# Changing a minibinder against the hydrolase MhqD

The target is the hydrolase MhqD from Thermoflexus.

Target sequence: MALTVHIRRSDEGPLEGKAPAALLLHGWGGDERSMAIFETAFGPGWWLVRPRAPYPLPQGGYAWYPLVDGKPDPAALSRSLTQLIALLDELPQRFPIDPRRWLLVGFSQGGAMAARLALQAPERIAGLAVFSGFLPESPSPFRSPPLSGLPVFVAHGLDDPLVPVEHARQLCRQFQLSGAETTCVEYAGGHKTGVEAWRAFKAWLSRLTRSRP

Starting binder: MRELYEASGGDLDKQRELLGEYVIEEEGLSEEEEEEFRKEMDEGDDLEELFVVMSDYWSDPEDKEEASEINREA

Modelled complex:
Amino acid sequence: MALTVHIRRSDEGPLEGKAPAALLLHGWGGDERSMAIFETAFGPGWWLVRPRAPYPLPQGGYAWYPLVDGKPDPAALSRSLTQLIALLDELPQRFPIDPRRWLLVGFSQGGAMAARLALQAPERIAGLAVFSGFLPESPSPFRSPPLSGLPVFVAHGLDDPLVPVEHARQLCRQFQLSGAETTCVEYAGGHKTGVEAWRAFKAWLSRLTRSRP
Amino acid sequence: MRELYEASGGDLDKQRELLGEYVIEEEGLSEEEEEEFRKEMDEGDDLEELFVVMSDYWSDPEDKEEASEINREA
């Protein structure tokens, strides 16, 4: 089943050829509207894509994978990754999106999914931004080519009670060791985006867009 | 919340006051949450940053989407 997706251009100007796209992944209990404020970081020339996670939660909202005994359901995680990879391939066939220039942006569980996508499908990815995220535990190891040169942004609150900051440090180390160009920001705060992280993200995004052909 | 944005007249201090009070009342913030929220709102230097702060507190995803729409218009 295809994911529910919100898609728009960042601006209404003329469209010349293919443009990059940002995939904005919400956290546990959110939906496709949850990442809407992140769209404000993008200047002209972007496709902005907000999918809804496929697993409804009893209390409302959606998840990329449910938990079984406190751990990710491995079949659900694998299925969500497959659906997201399919989305990265299918949308460029329907919209003038460059299939090799996806920017993945995720918060919390959405950040974990974004990180997994970057490792699993690096040929499609031109950047990764993870807010308050982690690498999800997976029973299936994966192999990917080195990520040399991939811009990666990680932001995390030092006092995050839900996702300890060590998870962000592990993420940063993992991507650095794989050859990514990491920007890793820690700030005073909890499980939130925050102004400091936002400013750093916009600066990072600005540098990313200036260096792209 | 659009009515409060319009009442602010584009004045950032009014935006901080009116929109901030909306969040405090609608989300029912505790005294501790309110103190932290106000501190975070004081850090914001423009409407976009104020909405980023507020977005972390909204339980209704419609408020988050409306904020994005307002930012595009501003």
């Amino acid at each position: 089943m295809a994911l529910t997706v919100h898609i728009r251009r960042s601006d209404e100007g003329p469209l010349e050829g293919k443009a990059p796209a940002a995939l904005l992944l919400h956290g546990w209990g959110g939906d496709e509207r949850s990442m809407a404020i992140f769209e404000t970081a993008f200047g002209p020339g972007w496709w902005l894509v907000r999918p809804r996670a496929p697993y409804p939660l009893p209390q409302g909202g959606y998840a990329w994978y449910p938990l079984v005994d406190g751990k990710p359901d491995p079949a659900a995680l694998s299925r969500s990754l497959t659906q997201l990879i399919a989305l990265l391939d299918e949308l460029p066939q329907r919209f003038p999106i460059d299939p090799r220039r996806w920017l993945l942006v995720g918060f919390s569980q959405g950040g974990a999914m974004a990180a997994r996508l970057a490792l699993q499908a690096p040929e499609r990815i031109a950047g990764l931004a993870v807010f308050s995220g982690f690498l999800p535990e997976s029973p299936s190891p994966f192999r990917s080519p080195p990520l040399s040169g991939l811009p990666v942004f990680v932001a995390h609150g030092l006092d995050d009670p839900l996702v300890p900051v060590e998870h962000a440090r592990q993420l940063c180390r993992q991507f650095q060791l794989s050859g990514a160009e990491t920007t890793c920001v820690e700030y005073a705060g909890g499980h939130k985006t925050g102004v400091e992280a936002w400013r750093a993200f916009k600066a990072w995004l600005s540098r990313l867009t200036r260096s792209r052909p | 919340m659009r009515e409060l944005y319009e009442a602010s007249g584009g004045d950032l201090d009014k935006q901080r006051e009116l929109l901030g009070e909306y969040v405090i009342e609608e989300e029912g913030l505790s005294e501790e949450e309110e103190e932290e929220f106000r501190k975070e709102m004081d850090e914001g230097d423009d409407l976009e940053e104020l909405f980023v702060v507020m977005s972390d507190y909204w339980s209704d995803p419609e408020d988050k989407e409306e904020a994005s729409e307002i930012n595009r218009e501003a």

None of these binders has been made or assayed, so every structure and binding effect is a prediction.

## E40Y+E65F

What happens when the binder's Glu40 in helix 3 and Glu65 in helix 5 both become aromatic? Predicted affinity is far lower than for the starting design, which remains the incumbent, the best design so far.

In the incumbent, Glu40 forms a salt bridge with the target's Lys192, while Glu65 lies against the target's Arg33 and Ala36 and pairs with its Arg50. Tyrosine and phenylalanine are bulky and uncharged, so neither can supply such a bridge. The variant has no reliable placement on the target, and this trial cannot divide the loss between the changes.

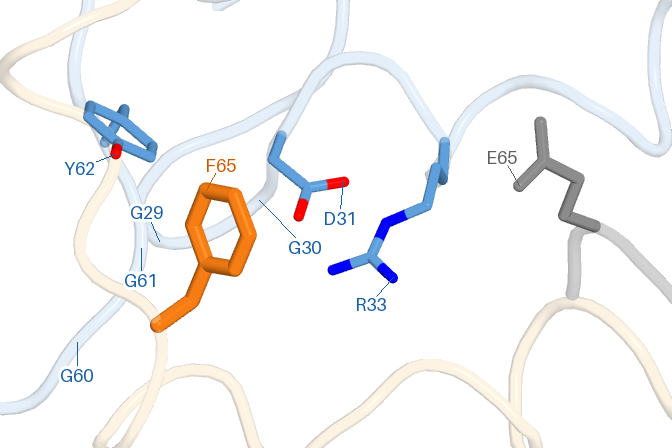
E65F near the target's Asp31, Arg33 and Tyr62, with the variant overlaid on the earlier pose, the old side chain gray, the new one orange and target residues blue. Only one of the repeated predictions is pictured each time, with dashes for its possible hydrogen bonds; the text counts only contacts that most of the models share.

## E65D

How does the binder fare with Glu65 shortened to aspartate? Its predicted affinity is lower, and the change is dropped.

Asp65 keeps the negative charge but is one methylene shorter. It still touches the target's Arg33 and now forms a salt bridge with it, but it loses Ala36 and Arg50. Reach therefore seems to matter here as well as charge.

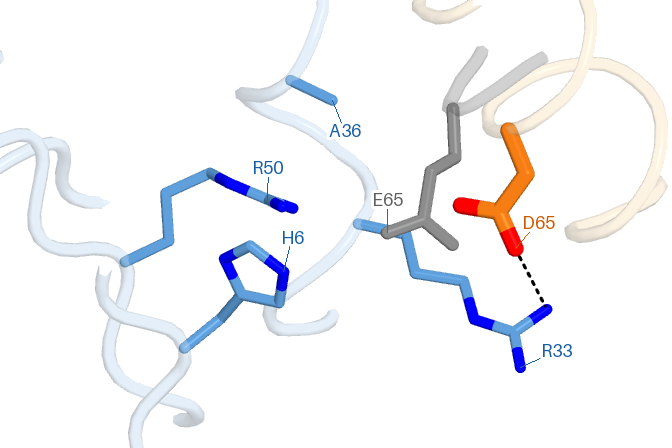
E65D with the target's His6, Arg33, Ala36 and Arg50.

## E62Q

What follows from replacing the binder's Glu62, in helix 5, with its amide counterpart? Predicted affinity is much lower, so the incumbent stays.

Glu62 only grazes the target's Arg33. The variant docks differently, with Gln62 resting against the target's Gly27 and Phe107, hydrogen bonding to the backbone of Gly27, and making a backbone-to-backbone bond with Trp28. These contacts belong to another pose and are not additions to the old interface. Why so modest a change moves the binder is unclear.

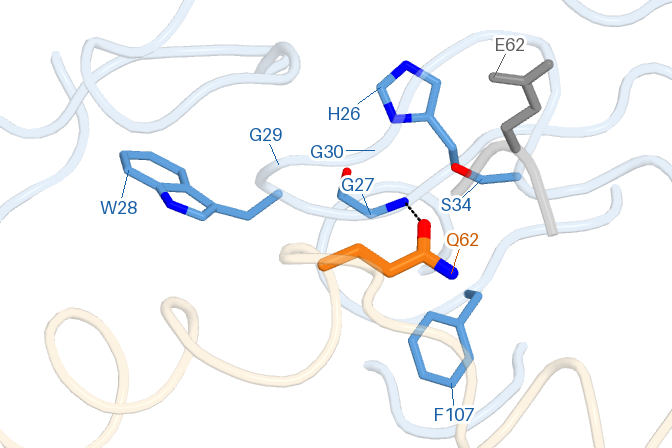
E62Q near the target's Gly27, Trp28 and Phe107, with the old binder overlaid on the new pose.

## L19F

Does it matter whether the binder has leucine or phenylalanine at position 19, in helix 2? Predicted affinity is about the same, and Leu19 is retained.

Neither side chain makes lasting contact with the target. Elsewhere, the binder's Ser55 stops packing against the target's Ile37, and its Tyr57 stops packing against Lys192, at no evident net cost.

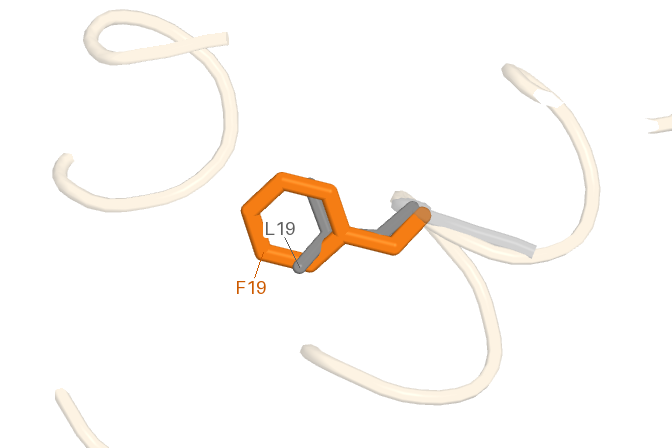
L19F, with no target residue near enough to draw.

## D56N

What is the effect of turning the binder's Asp56, in helix 4, into asparagine? Predicted affinity is higher, and this variant becomes the incumbent.

Asp56 lies against the target's Lys192 and Thr193 and hydrogen bonds to the backbone of Thr193 and Gly194. Asn56 keeps the packing and the Thr193 bond but loses the bond to Gly194, so added contacts do not explain the gain. One possibility is that a neutral amide costs less to strip of water than a carboxylate, which here had no salt bridge to repay that cost.

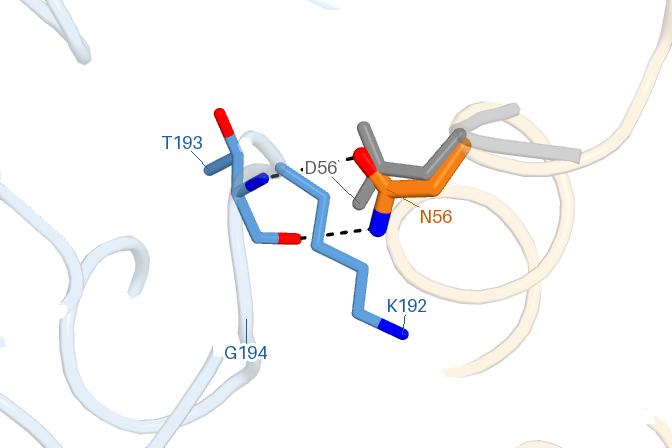
D56N with the target's Lys192, Thr193 and Gly194.

## E43D+G44F

What if the binder's Glu43, at the end of helix 3, becomes aspartate and the following loop residue, Gly44, becomes phenylalanine? The pair gives lower predicted affinity and is set aside.

Glu43 packs against the target's Val195 and has a backbone hydrogen bond with Arg199. Asp43 trades these for a salt bridge to Arg199. Gly44 brushes Val195, whereas Phe44 brushes Arg199, gaining little contact for its size. The binder's Phe51 also loses its hold on the target's Ile37. The loop may depend on glycine's flexibility, but neither change is tested alone.

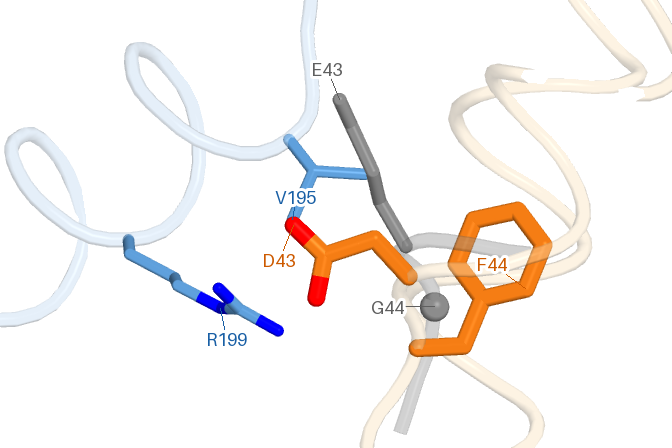
E43D+G44F with the target's Val195 and Arg199.

## E62K+S68A

How do lysine for Glu62 and alanine for Ser68, both in the binder's helix 5, perform together? Predicted affinity is higher, and both changes join D56N in the incumbent.

Lys62 makes only the same glancing contact with the target's Arg33 that glutamate did. Ala68 still rests on the target's Ala36, although it lacks serine's hydrogen bond to that residue's backbone. Alanine favors helices and suits a small nonpolar neighbor, which may help, but the credit cannot be assigned to either change. Since position 62 can carry a positive charge here, loss of the negative charge alone is an unlikely explanation for the E62Q result.

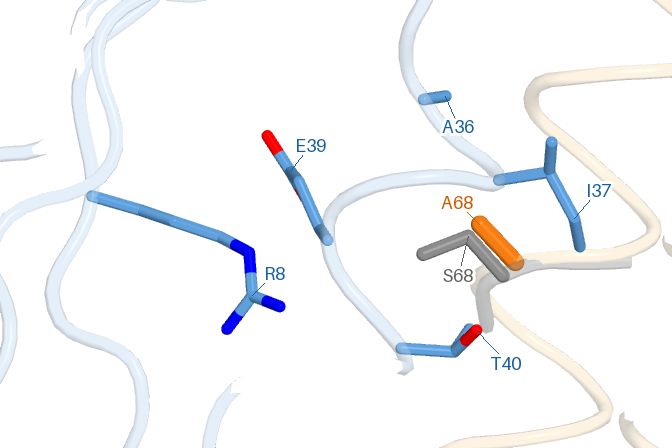
S68A with the target's Arg8, Ala36, Ile37, Glu39 and Thr40.

## E33Q

What does swapping the binder's Glu33 for glutamine do in helix 3? It leaves predicted affinity essentially unchanged, and the incumbent stands.

Neither residue engages the target consistently, so removing this charge disturbs no steady pairing across the interface.

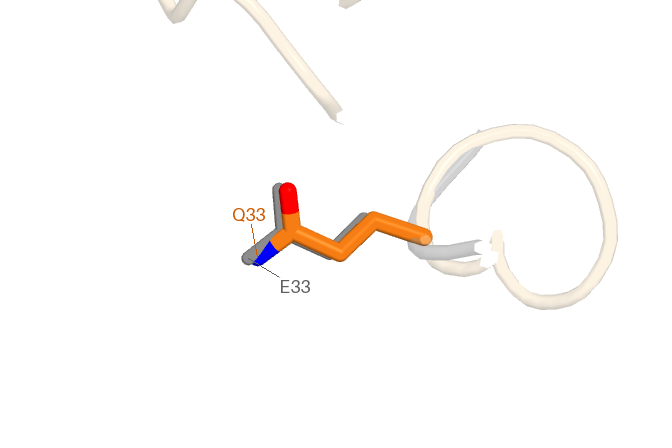
E33Q, with no target residue within drawing range.

## E35A

And if the binder's Glu35, in the same helix, is trimmed to alanine? Predicted affinity again stays about level, and the change is not adopted.

This position has no persistent target contact before or after. Alanine fits a helix well, so there is probably little to gain or lose.

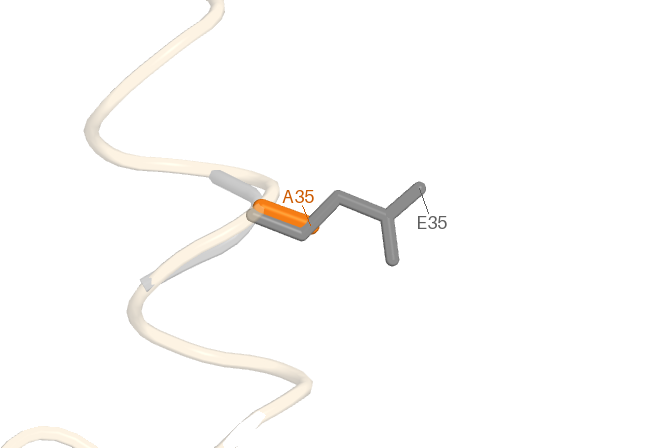
E35A, with no target residue close enough to appear.

## E43A

What comes of alanine in place of the binder's Glu43? Predicted affinity is much the same, so glutamate stays.

Ala43 gives up the packing against the target's Val195 but preserves the backbone hydrogen bond with Arg199. The glutamate side chain thus appears dispensable. In hindsight, losing its Val195 contact is unlikely to account by itself for the E43D+G44F result.

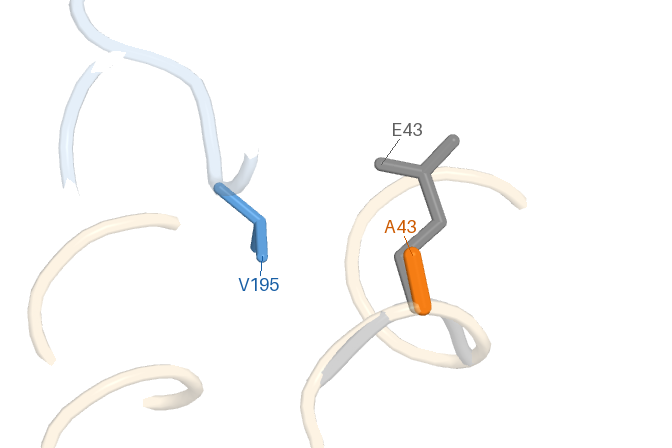
E43A with the target's Val195.

## E49P+E65M

How does the binder respond to proline for Glu49 in helix 4, together with methionine for Glu65? Predicted affinity is far lower, and neither change is kept.

Glu49 lies against the target's Val195 and Arg199 and forms a salt bridge with the latter. Pro49 retains only Val195. Met65 still touches the target's Arg33 but loses Ala36 and the bridge to Arg50. A new hydrogen bond from the binder's Glu48 to the target's Thr40 does not compensate. Two charge pairs are gone, and proline, which has no backbone NH, may also strain the helix. These possible causes cannot be separated.

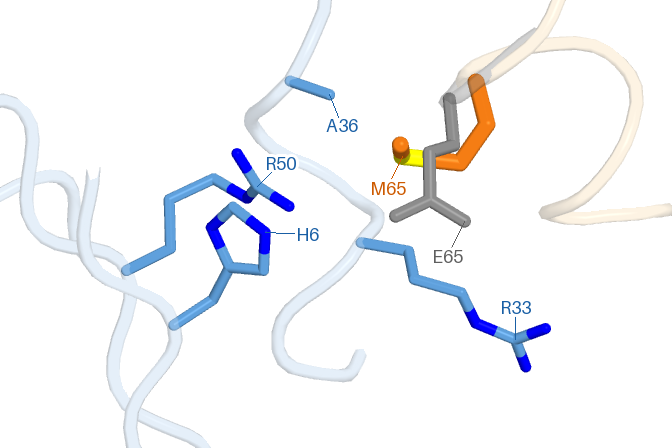
E65M with the target's His6, Arg33, Ala36 and Arg50.

## D45S

What happens when the binder's Asp45, in the loop before helix 4, becomes serine? Predicted affinity is about equal to the incumbent's, and Asp45 remains.

The salt bridge to the target's Arg199 becomes a hydrogen bond. A neutral polar partner seems sufficient, perhaps because the binder's Glu49 already offers that arginine a negative charge.

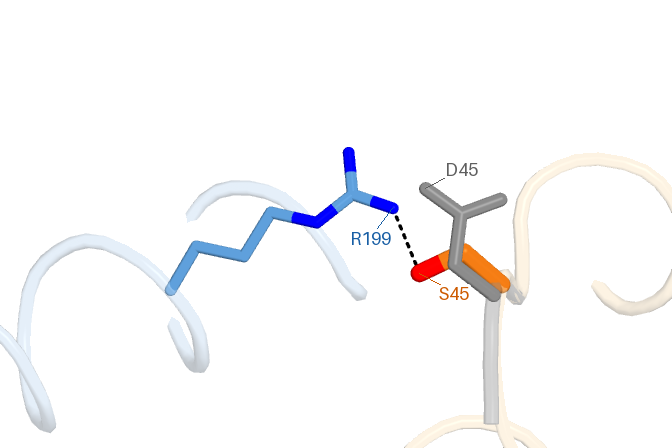
D45S with the target's Arg199.

## E40M

What does methionine alone do at the binder's position 40? Predicted affinity is much lower, and the incumbent is unchanged.

Methionine is long and flexible like glutamate, but it cannot form the salt bridge to the target's Lys192. As in the trial containing E40Y, no dependable pose emerges. This time the change is isolated, which suggests that the charge pair helps fix the binder in place.

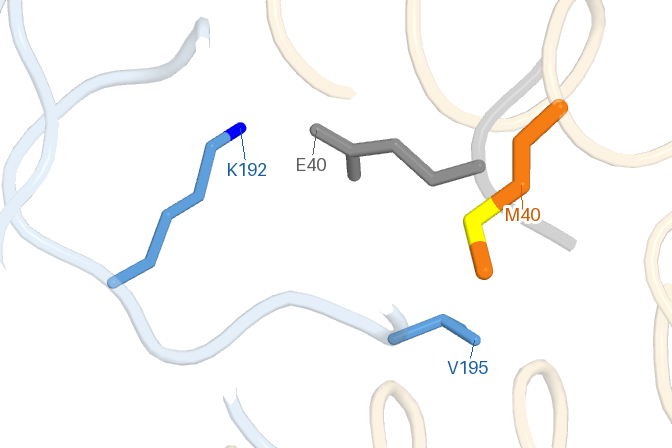
E40M near the target's Lys192 and Val195, with the variant overlaid on the earlier pose.

## K64I

What is the result of replacing the binder's Lys64, in helix 5, with isoleucine? Predicted affinity is higher, and K64I is added to the incumbent.

Lys64 packs against the target's Ser34. Ile64 keeps that contact and also meets the target's Ile37, against which the binder's Phe51 and Ser55 already rest. The branched hydrocarbon probably covers this nonpolar patch better. It also removes a positive charge from the vicinity of the target's Arg33.

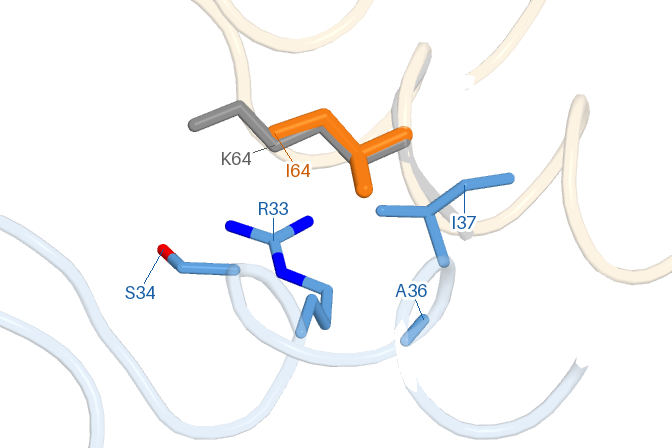
K64I with the target's Arg33, Ser34, Ala36 and Ile37.

## E40D+P61V

What if the binder's Glu40 becomes aspartate while Pro61, in helix 5, becomes valine? Predicted affinity is far lower, so both changes are discarded.

Asp40 preserves the salt bridge to the target's Lys192. Pro61 lies against the target's Asp31 and Arg33, whereas Val61 touches only Arg33, and the binder's Ile64 loses its contact with Ile37. Proline may set the start of helix 5 and so position Ile64, or the shorter acid may pull the binder out of alignment. Either way, keeping the Lys192 bridge does not protect this variant.

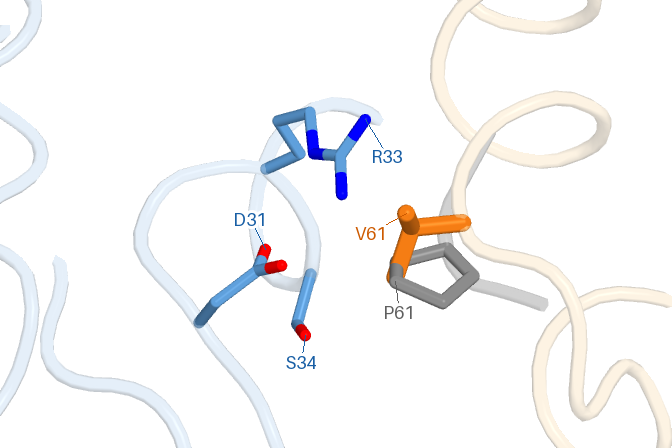
P61V with the target's Asp31, Arg33 and Ser34.

## The best design

The best design carries D56N+E62K+K64I+S68A. Its predicted affinity is far higher than the starting binder's, and its interface is modelled with confidence.

Final sequence: MRELYEASGGDLDKQRELLGEYVIEEEGLSEEEEEEFRKEMDEGDDLEELFVVMSNYWSDPKDIEEAAEINREA

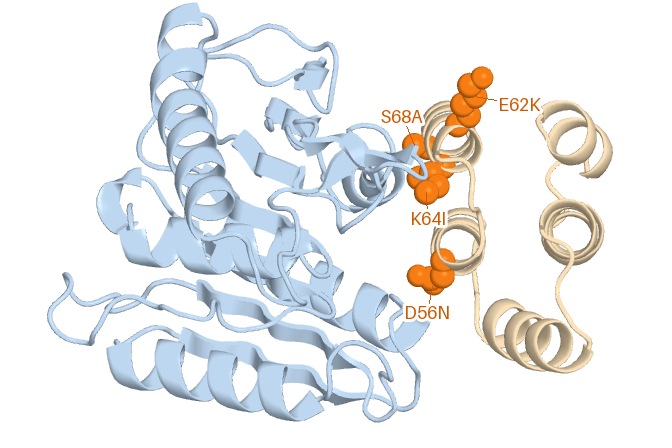
The final complex, with the target pale blue, the binder pale orange and the side chains that differ from the start as orange spheres.

## What MhqD wants from a binder

The predictions favor acidic side chains facing the target's basic residues. The binder's Glu36 and Glu40 pair with Lys192, Asp45 and Glu49 with Arg199, Glu48 with Lys202, and Arg72 supplies the reverse pairing with the target's Glu39. Glu40 has the strongest support, while serine can stand in at 45. Glutamate is preferred to aspartate at 65, although in the final model it only packs against Arg33 and no longer bridges to Arg50.

Between these charges, the predictions favor nonpolar packing and neutral polar groups. The binder's Phe51, Ser55 and Ile64 cover the target's Ile37, Val52 meets Thr193 and Trp198, and Asn56 bonds to the backbone of Thr193. Ala68 fits against the target's Ala36, though its benefit is seen only together with Lys62. The changes tried at binder positions 19, 33 and 35, away from the target, make little difference, as does alanine at 43.

The predictions argue against a nonpolar residue at binder position 40, aspartate at 65 and glutamine at 62. They also suggest caution in replacing Gly44, Glu49 or Pro61, each of which was altered only within a pair that lowered predicted affinity.